The target is DNA-directed RNA polymerase subunit Rpo6 from Thermoprotei: MAPIYKLRSKKLTRYEYARAVAARALQLALGAPPLIDIEELGLRDPVEIAREEVRRGVVPIIIRRRYASGEEELIPLSEAIIEQN

The starting antibody Fv, with its heavy (HC) and light (LC) chains each numbered sequentially: VH: QVQLVQSGAEVKKPGSSVKVSCKASGGTFDFYTIGWVRQAPGQGLEWVGSVVLISGIANYARKFQGRVTITADKSSNIAYMELTSLRFEDTAVYYCARRDFFLDLSSNKIYSSGMPVWGQGTTVTVSS VL: QSALTQPPSASGSPGQSVTISCTGTYNDIGDYFGVSWYQQHAGKVPKLMIFEVSKRASGVPDRFSGSKSGNTASLTVSGLQAEDEADYYCSSTYQFFKKIVFGGGTKLTVL

Modelled complex:
């Protein structure tokens, strides 16, 4: 299904942010090439690489949050603001 | 609805350069990935490269490495593809197309949309 | 020089089913994001039909279906109609976000 979406929110909870980092880390662990220079940064652990990629806003992933009502929110990971709970 | 509108046709001489634009309109777009795909007369689709509009990060097909530069102007939602040292075989229609990647929090899976939205194409003719 | 191999042509009569194959060379086809299929009528821009192996794009009739077995993805067009006559391209990613590959295309003729 091709997405037709409207940006509703830029806010993520710290748990949602952690899940996004974890999802990217899994891609890296499965062989996805890093989007940053890991040799220059001295990074090897997929979670640490993913965290830095997300912090730099270079991961082209849109977070889709769906509610039971069928309502959706779309949050560009690169623009996400982490809410404190 | 999102639309992609490309710059007009170009006629160029061998050895010169061309810069094709692709403007995304009809919504909030600064997080999209724009791919560039070309099609020579009577030939199939060939990926040239891609750029993430919001970050400007680009990837290129090996065949075009060193001759292509793909950029984005986040403030205007325009992607550009510049191809240098043009050859006769670069004659083609150049398409831009939108591609998105989603992390669905309900399933915790990352999905790719394919390329559901295409520009109208820009014909580039390389002729003496 | 595509890493995705498609037959150059396929044909069928109205009402029949036709299957177009797309075979990868070195890796499991459709890596992390699966395979997409595009339809292109002569002189028109490509139209996304199928993404992630089997998901139909918005507005695509359910007589278009996608599947994958091993290193081969398939597009099946059932209840073949005259307007299905077009070129069909499969596509997959390689190295995740970094590279996109298209098959060489299949010209589908409706007899």
């Amino acid at each position: 299904m091709a997405p037709i979406y409207k940006l509703r929110s830029k806010k993520l909870t710290r748990y949602e942010y952690a899940r996004a980092v974890a999802a990217r880390a899994l891609q890296l662990a499965l062989g996805a090439p890093p989007l940053i220079d890991i040799e220059e940064l001295g990074l090897r652990d997929p979670v640490e690489i993913a965290r830095e990629e997300v912090r730099r806003g270079v991961v082209p992933i849109i977070i889709r949050r769906r509610y039971a009502s069928g309502e959706e929110e779309l949050i560009p990971l690169s623009e996400a603001i982490i809410e404190q709970n | 609805q999102v639309q992609l509108v490309q710059s007009g046709a170009e006629v160029k001489k061998p050895g010169s350069s061309v810069k094709v634009s692709c403007k995304a309109s009809g919504g909030t777009f600064d997080f999209y990935t724009i791919g560039w795909v070309r099609q020579a007369p009577g030939q199939g689709l060939e990926w040239v490269g891609s750029v993430v509009l919001i970050s400007g990060i680009a990837n290129y097909a090996r065949k075009f490495q060193g001759r292509v530069t793909i950029t984005a102007d986040k403030s205007s939602n325009i992607a550009y593809m510049e191809l240098t040292s043009l050859r006769f075989e670069d004659t083609a229609v150049y398409y831009c197309a939108r591609r998105d990647f989603f992390l669905d929090l309900s399933s915790n899976k990352i999905y790719s949309s394919g390329m559901p939205v295409w520009g109208q194409g820009t014909t580039v003719t390389v002729s003496s | 020089q595509s890493a995705l191999t498609q037959p150059p042509s396929a044909s069928g009569s109205p009402g029949q089913s036709v299957t177009i194959s797309c075979t990868g060379t070195y890796n499991d086809i459709g890596d992390y994001f699966g395979v997409s299929w595009y339809q292109q009528h002569a002189g028109k821009v490509p139209k996304l039909m199928i993404f992630e192996v089997s998901k139909r794009a918005s507005g695509v009739p359910d007589r278009f279906s996608g599947s994958k077995s091993g290193n081969t993805a398939s597009l099946t067009v059932s209840g073949l109609q005259a307007e299905d006559e077009a070129d069909y391209y499969c596509s997959s990613t390689y190295q995740f976000f970094k590279k996109i590959v298209f098959g060489g295309g299949t010209k589908l003729t409706v007899l």

Every structure and outcome here is a model's prediction rather than an experimental measurement.

## HC F31H

Is complex formation favoured or disfavoured by HC F31H? Favoured, the model predicts, and this candidate becomes the working design. Histidine rests against target I62 and P76, just as phenylalanine does. A smaller, more polar ring may suit this CDR-H1 site, though the contacts don't explain the gain.

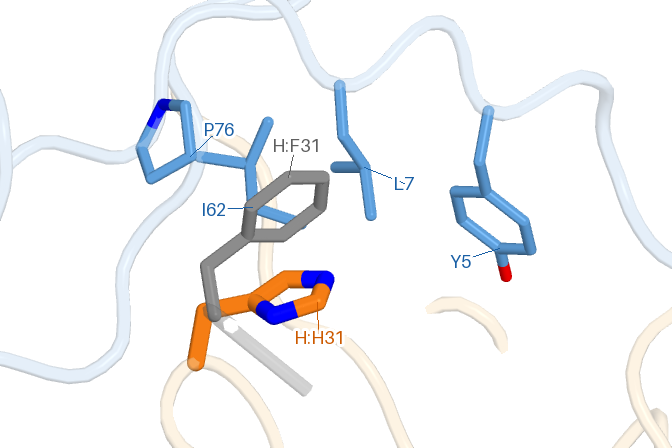
HC F31H beside target I62 and P76, with the old side chain gray, the new one orange and target residues blue. Each close-up shows one of several predicted models, with close polar atoms joined by dashes; the text counts only contacts that most of the models share.

## LC F97P

Does the LC F97P candidate bind less well than the working design? No, it is predicted to bind about as well, and F97 stays. Proline in CDR-L3 only grazes target P60, where phenylalanine sits snugly. HC I110 also loses target I61, but new contacts may compensate, including HC F29 against target L7 and P76.

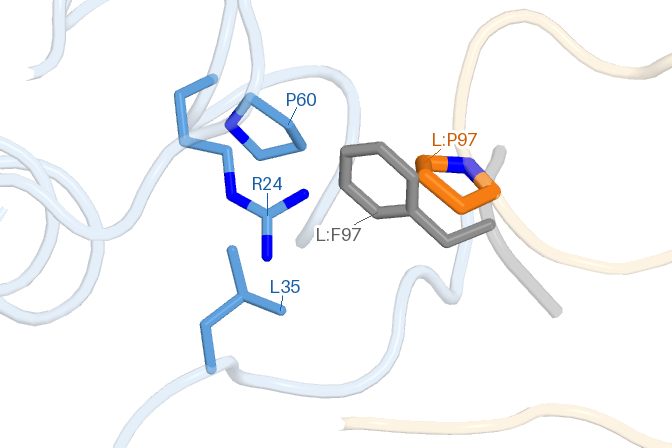
LC F97P near target L35 and P60.

## HC S55A and S106N

Do HC S55A and S106N make a better or a worse binder? A better one, by prediction, and both carry forward. In CDR-H2, alanine settles against the hydrophobic target L35, which serine only brushes. In CDR-H3, asparagine trades serine's faint contact with target R19 for a hydrogen bond to the target's R66 backbone. Either could account for the gain.

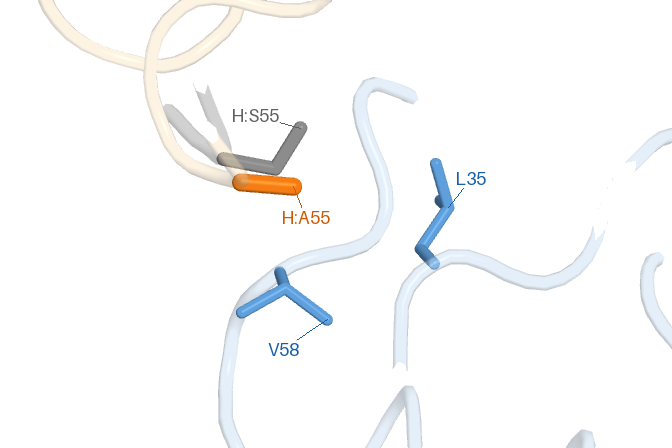
HC S55A beside target L35 and V58.

## HC I54F and L103W

Is HC I54F with L103W an improvement or a regression? A large predicted regression, so neither is kept. Phenylalanine reaches beyond target V58 to G57, P60 and S78. Tryptophan keeps leucine's backbone hydrogen bonds and its contacts with target A20, A23 and I63, adding R19. Despite the extra contacts, it may be too bulky for this spot between helix and strand, though neither substitution is tested alone.

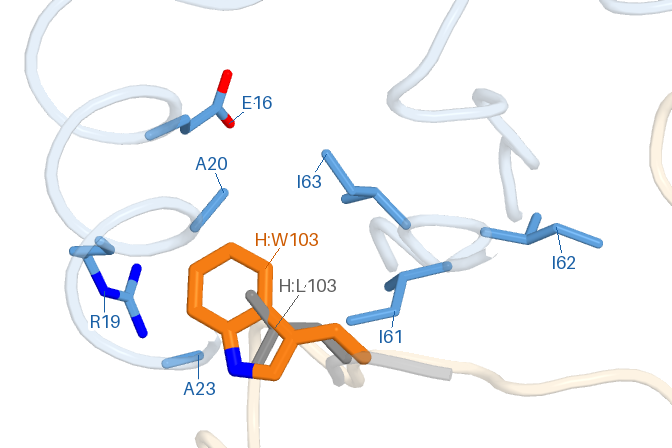
HC L103W among target R19, A20, A23 and I63.

## LC Q95L

Would the LC Q95L candidate bind less well than the working design? No, it is expected to bind about as well, and Q95 remains. Glutamine skims target L30, while leucine lies against both L30 and A32. The added hydrophobic contact on this target loop seems to bring no net benefit.

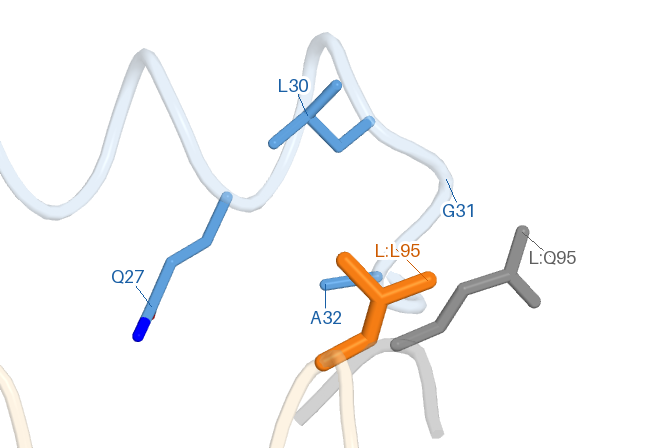
LC Q95L beside target L30 and A32.

## HC I54Y and A55R

Do HC I54Y and A55R improve affinity? No, predicted affinity drops, and both are discarded. Tyrosine gives up target V58 and scarcely reaches G57. Arginine meets target V58 instead of L35, and HC V52 loses L35 too. Two larger side chains may shift CDR-H2 on this hydrophobic patch.

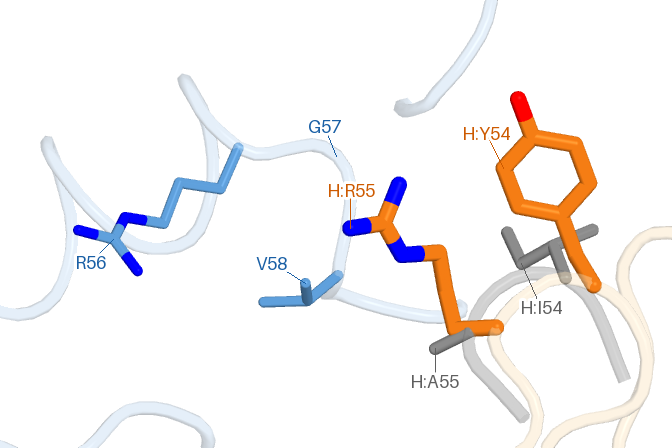
HC I54Y and A55R near target G57 and V58, with the old binder laid onto the new pose.

## HC V52I and L103I

Is complex formation favoured or disfavoured by HC V52I with L103I? Strongly disfavoured in the model, so the working design stands. HC I52 keeps target P60 but loses L35, while HC I103 exchanges target A20 for I61. Nearby, HC L105 loses its backbone hydrogen bond with target R64 and its contact with R65. Isoleucine branches closer to the backbone than leucine and may disturb the strand pairing, but V52I could share the blame.

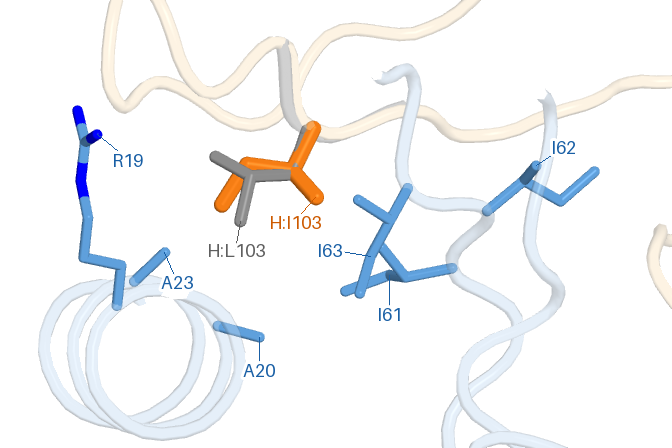
HC L103I among target A20, A23, I61 and I63.

## HC D104W and Y111F

Does the candidate with HC D104W and Y111F bind less well? Yes, far less well by prediction, and it is dropped. Tryptophan leans on target R64 and R66, which aspartate hardly contacts, but removes a negative charge near both arginines. Phenylalanine, lacking tyrosine's hydroxyl, loses the hydrogen bond to target R64. Together they suggest that this basic patch prefers polar partners.

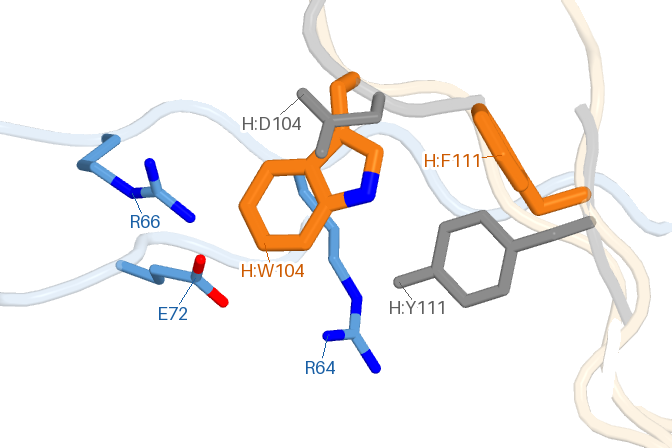
HC D104W and Y111F beside target R64 and R66.

## HC I54L

Does HC I54L make a better or a worse binder? Neither; predicted binding stays comparable, and I54 is retained. Leucine keeps isoleucine's contact with target V58 and adds P60 and S78. Touching more of the target from here apparently earns little.

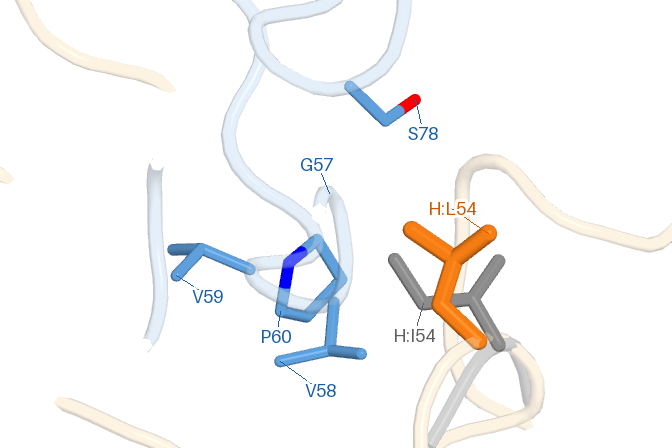
HC I54L near target V58, P60 and S78.

## HC D100Y and LC F97G

Is HC D100Y with LC F97G an improvement or a regression? A computed regression, so both are left behind. Tyrosine keeps aspartate's contact with target I62 and adds M1, while glycine abandons target Q27 and P60. HC Y111 also loses its hydrogen bond to target R64. These losses may outweigh the new contact, but the two substitutions' effects can't be separated.

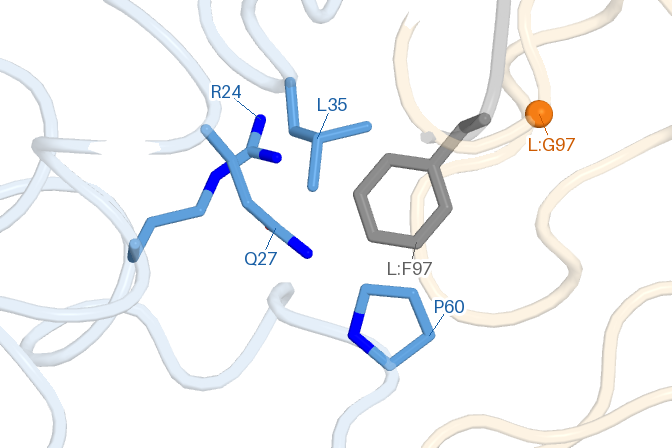
LC F97G near target Q27 and P60.

## HC I57E, N59S and L105P

Would a candidate with HC I57E, N59S and L105P bind less well? Yes, it is predicted to bind far less well, and is set aside. In the working design, HC I57 touches target L35, HC N59 touches target P33, and HC L105 lies against target E16, I63 and R65 while its backbone bonds to R19 and R64.

The model cannot place this candidate reliably, so its contacts are unknown. Proline, lacking a backbone NH, might break the strand pairing, and glutamate might sit poorly beside target L35.

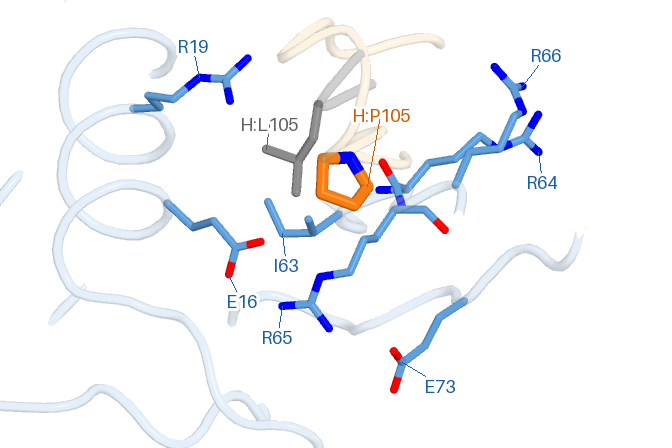
HC L105P near target I63, R64 and R65, with the candidate laid onto the earlier design's pose.

## HC I54T

Does HC I54T improve affinity? No, modelled affinity is steady, and the working design is unchanged. Threonine still touches target V58 and adds a hydrogen bond to its backbone. That bond may simply offset the smaller hydrophobic surface.

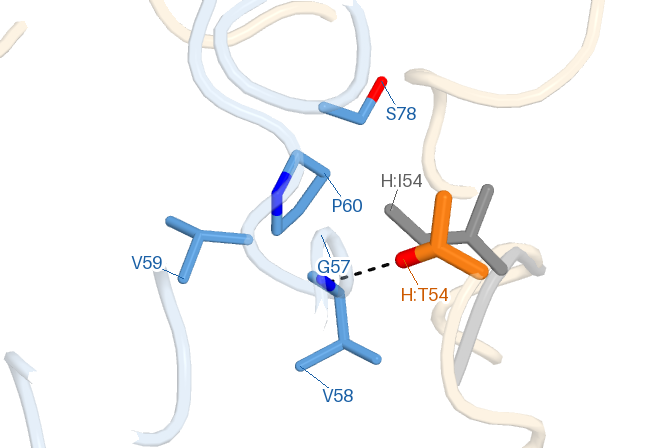
HC I54T beside target V58 and P60.

## HC V52Y

Is complex formation favoured or disfavoured by HC V52Y? Disfavoured, according to the model, so valine stays. Both side chains meet target L35 and P60, so the contacts offer no explanation. The space may just fit valine better than a large ring.

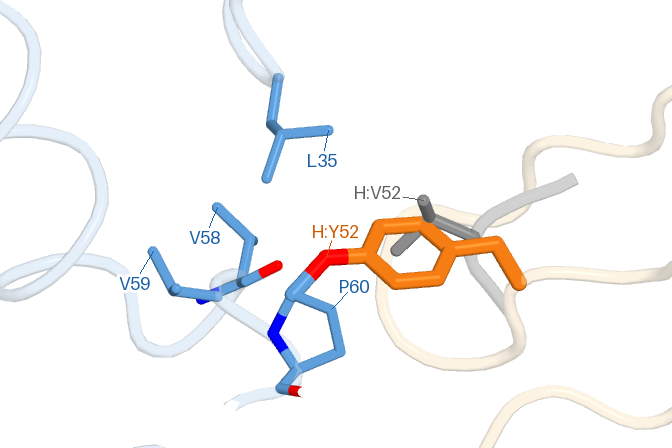
HC V52Y beside target L35 and P60.

## HC L53P, HC I110L and LC D31R

Does the candidate with HC L53P, HC I110L and LC D31R bind less well? No, it is predicted to bind better, and all three enter the working design. HC L110 keeps target Q27 and swaps A23 for I61. LC R31 just reaches target L30, whereas aspartate has no lasting contact. Neither residue at HC 53 steadily touches the target, but proline may shape the loop, as neighbouring HC I54 gains target V59. No single substitution can claim the credit.

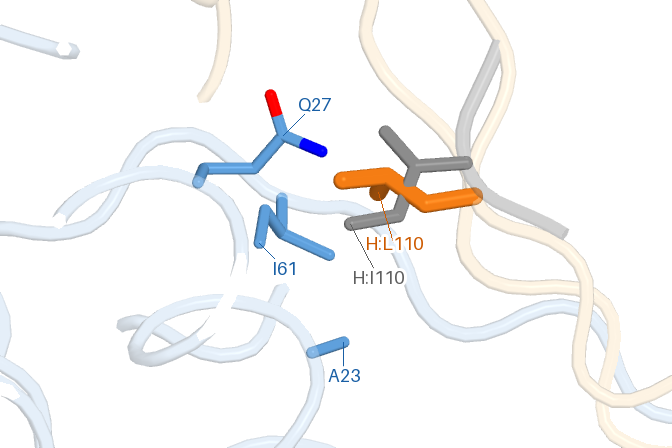
HC I110L among target A23, Q27 and I61.

## HC A55M

Does HC A55M make a better or a worse binder? A much worse one in the prediction, so alanine remains. Alanine now touches both target L35 and V58, while methionine holds only V58. Other contacts vanish too, including HC N108's hydrogen bond to target R19, suggesting that the longer side chain unsettles the wider interface.

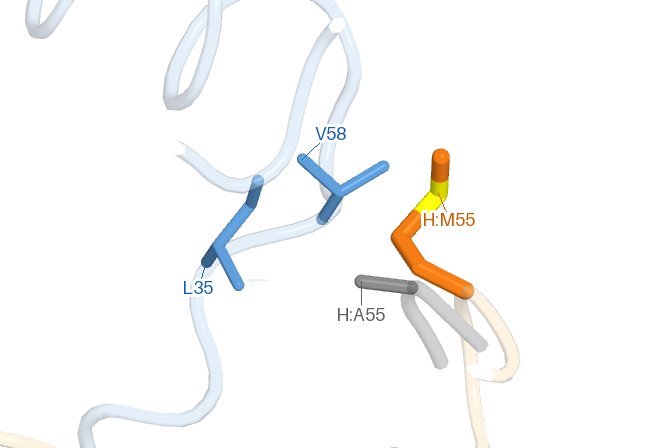
HC A55M beside target L35 and V58.

## HC A55Y

Is HC A55Y an improvement or a regression? A large regression in predicted binding, and it is not adopted. Tyrosine contacts target G57 and V58 and hydrogen-bonds to the G57 backbone, but both it and HC V52 lose target L35. As with arginine and methionine, bulk here seems to push the loop away from that leucine.

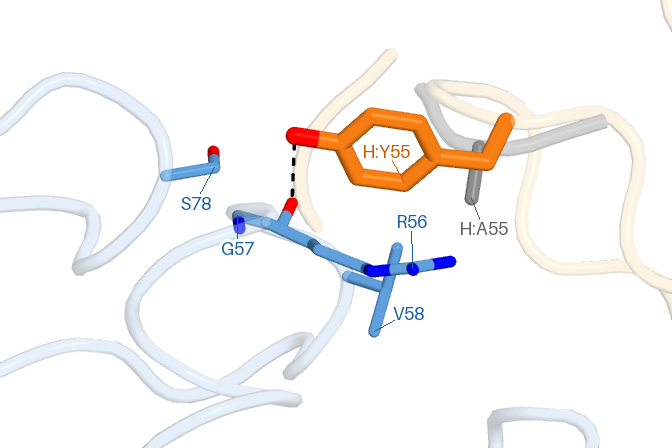
HC A55Y near target G57 and V58, with the old binder laid onto the new pose.

## What this target wants

The best design carries HC F31H, L53P, S55A, S106N and I110L with LC D31R, and is predicted to bind far better than the start: VH: QVQLVQSGAEVKKPGSSVKVSCKASGGTFDHYTIGWVRQAPGQGLEWVGSVVPIAGIANYARKFQGRVTITADKSSNIAYMELTSLRFEDTAVYYCARRDFFLDLNSNKLYSSGMPVWGQGTTVTVSS VL: QSALTQPPSASGSPGQSVTISCTGTYNDIGRYFGVSWYQQHAGKVPKLMIFEVSKRASGVPDRFSGSKSGNTASLTVSGLQAEDEADYYCSSTYQFFKKIVFGGGTKLTVL

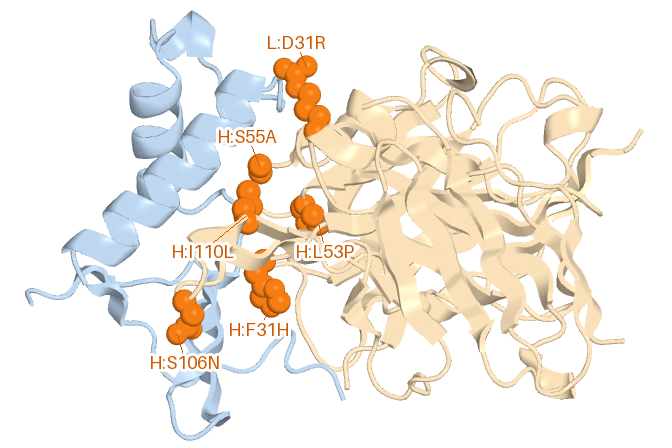
The final complex, with the target pale blue, the binder pale orange and side chains that differ from the start as orange spheres.

The predictions favour a CDR-H3 that pairs with the target's strand, backbone to backbone, through HC F101, L103 and L105 against target I62 and R64. Leucine appears to suit HC 103 and 105, flanking target I63. Polar HC N106, N108 and Y111 supply hydrogen bonds to the target's R66 backbone, R19 and R64 respectively.

At the hydrophobic patch of target L35, V58 and P60, the model prefers small nonpolar side chains: valine at HC 52 and alanine at HC 55. HC 54 is more forgiving, accepting isoleucine, leucine or threonine. Histidine is favoured over phenylalanine at HC 31, while LC F96 and F97 cover target P60, I61, P33 and L35.

The clearest thing to avoid is bulk at HC 52 or 55. Replacing the leucines at HC 103 and 105, or removing polar groups near target R64, also looks risky, though that evidence comes only from combined substitutions. Throughout, extra contacts alone are a poor guide to better predicted binding.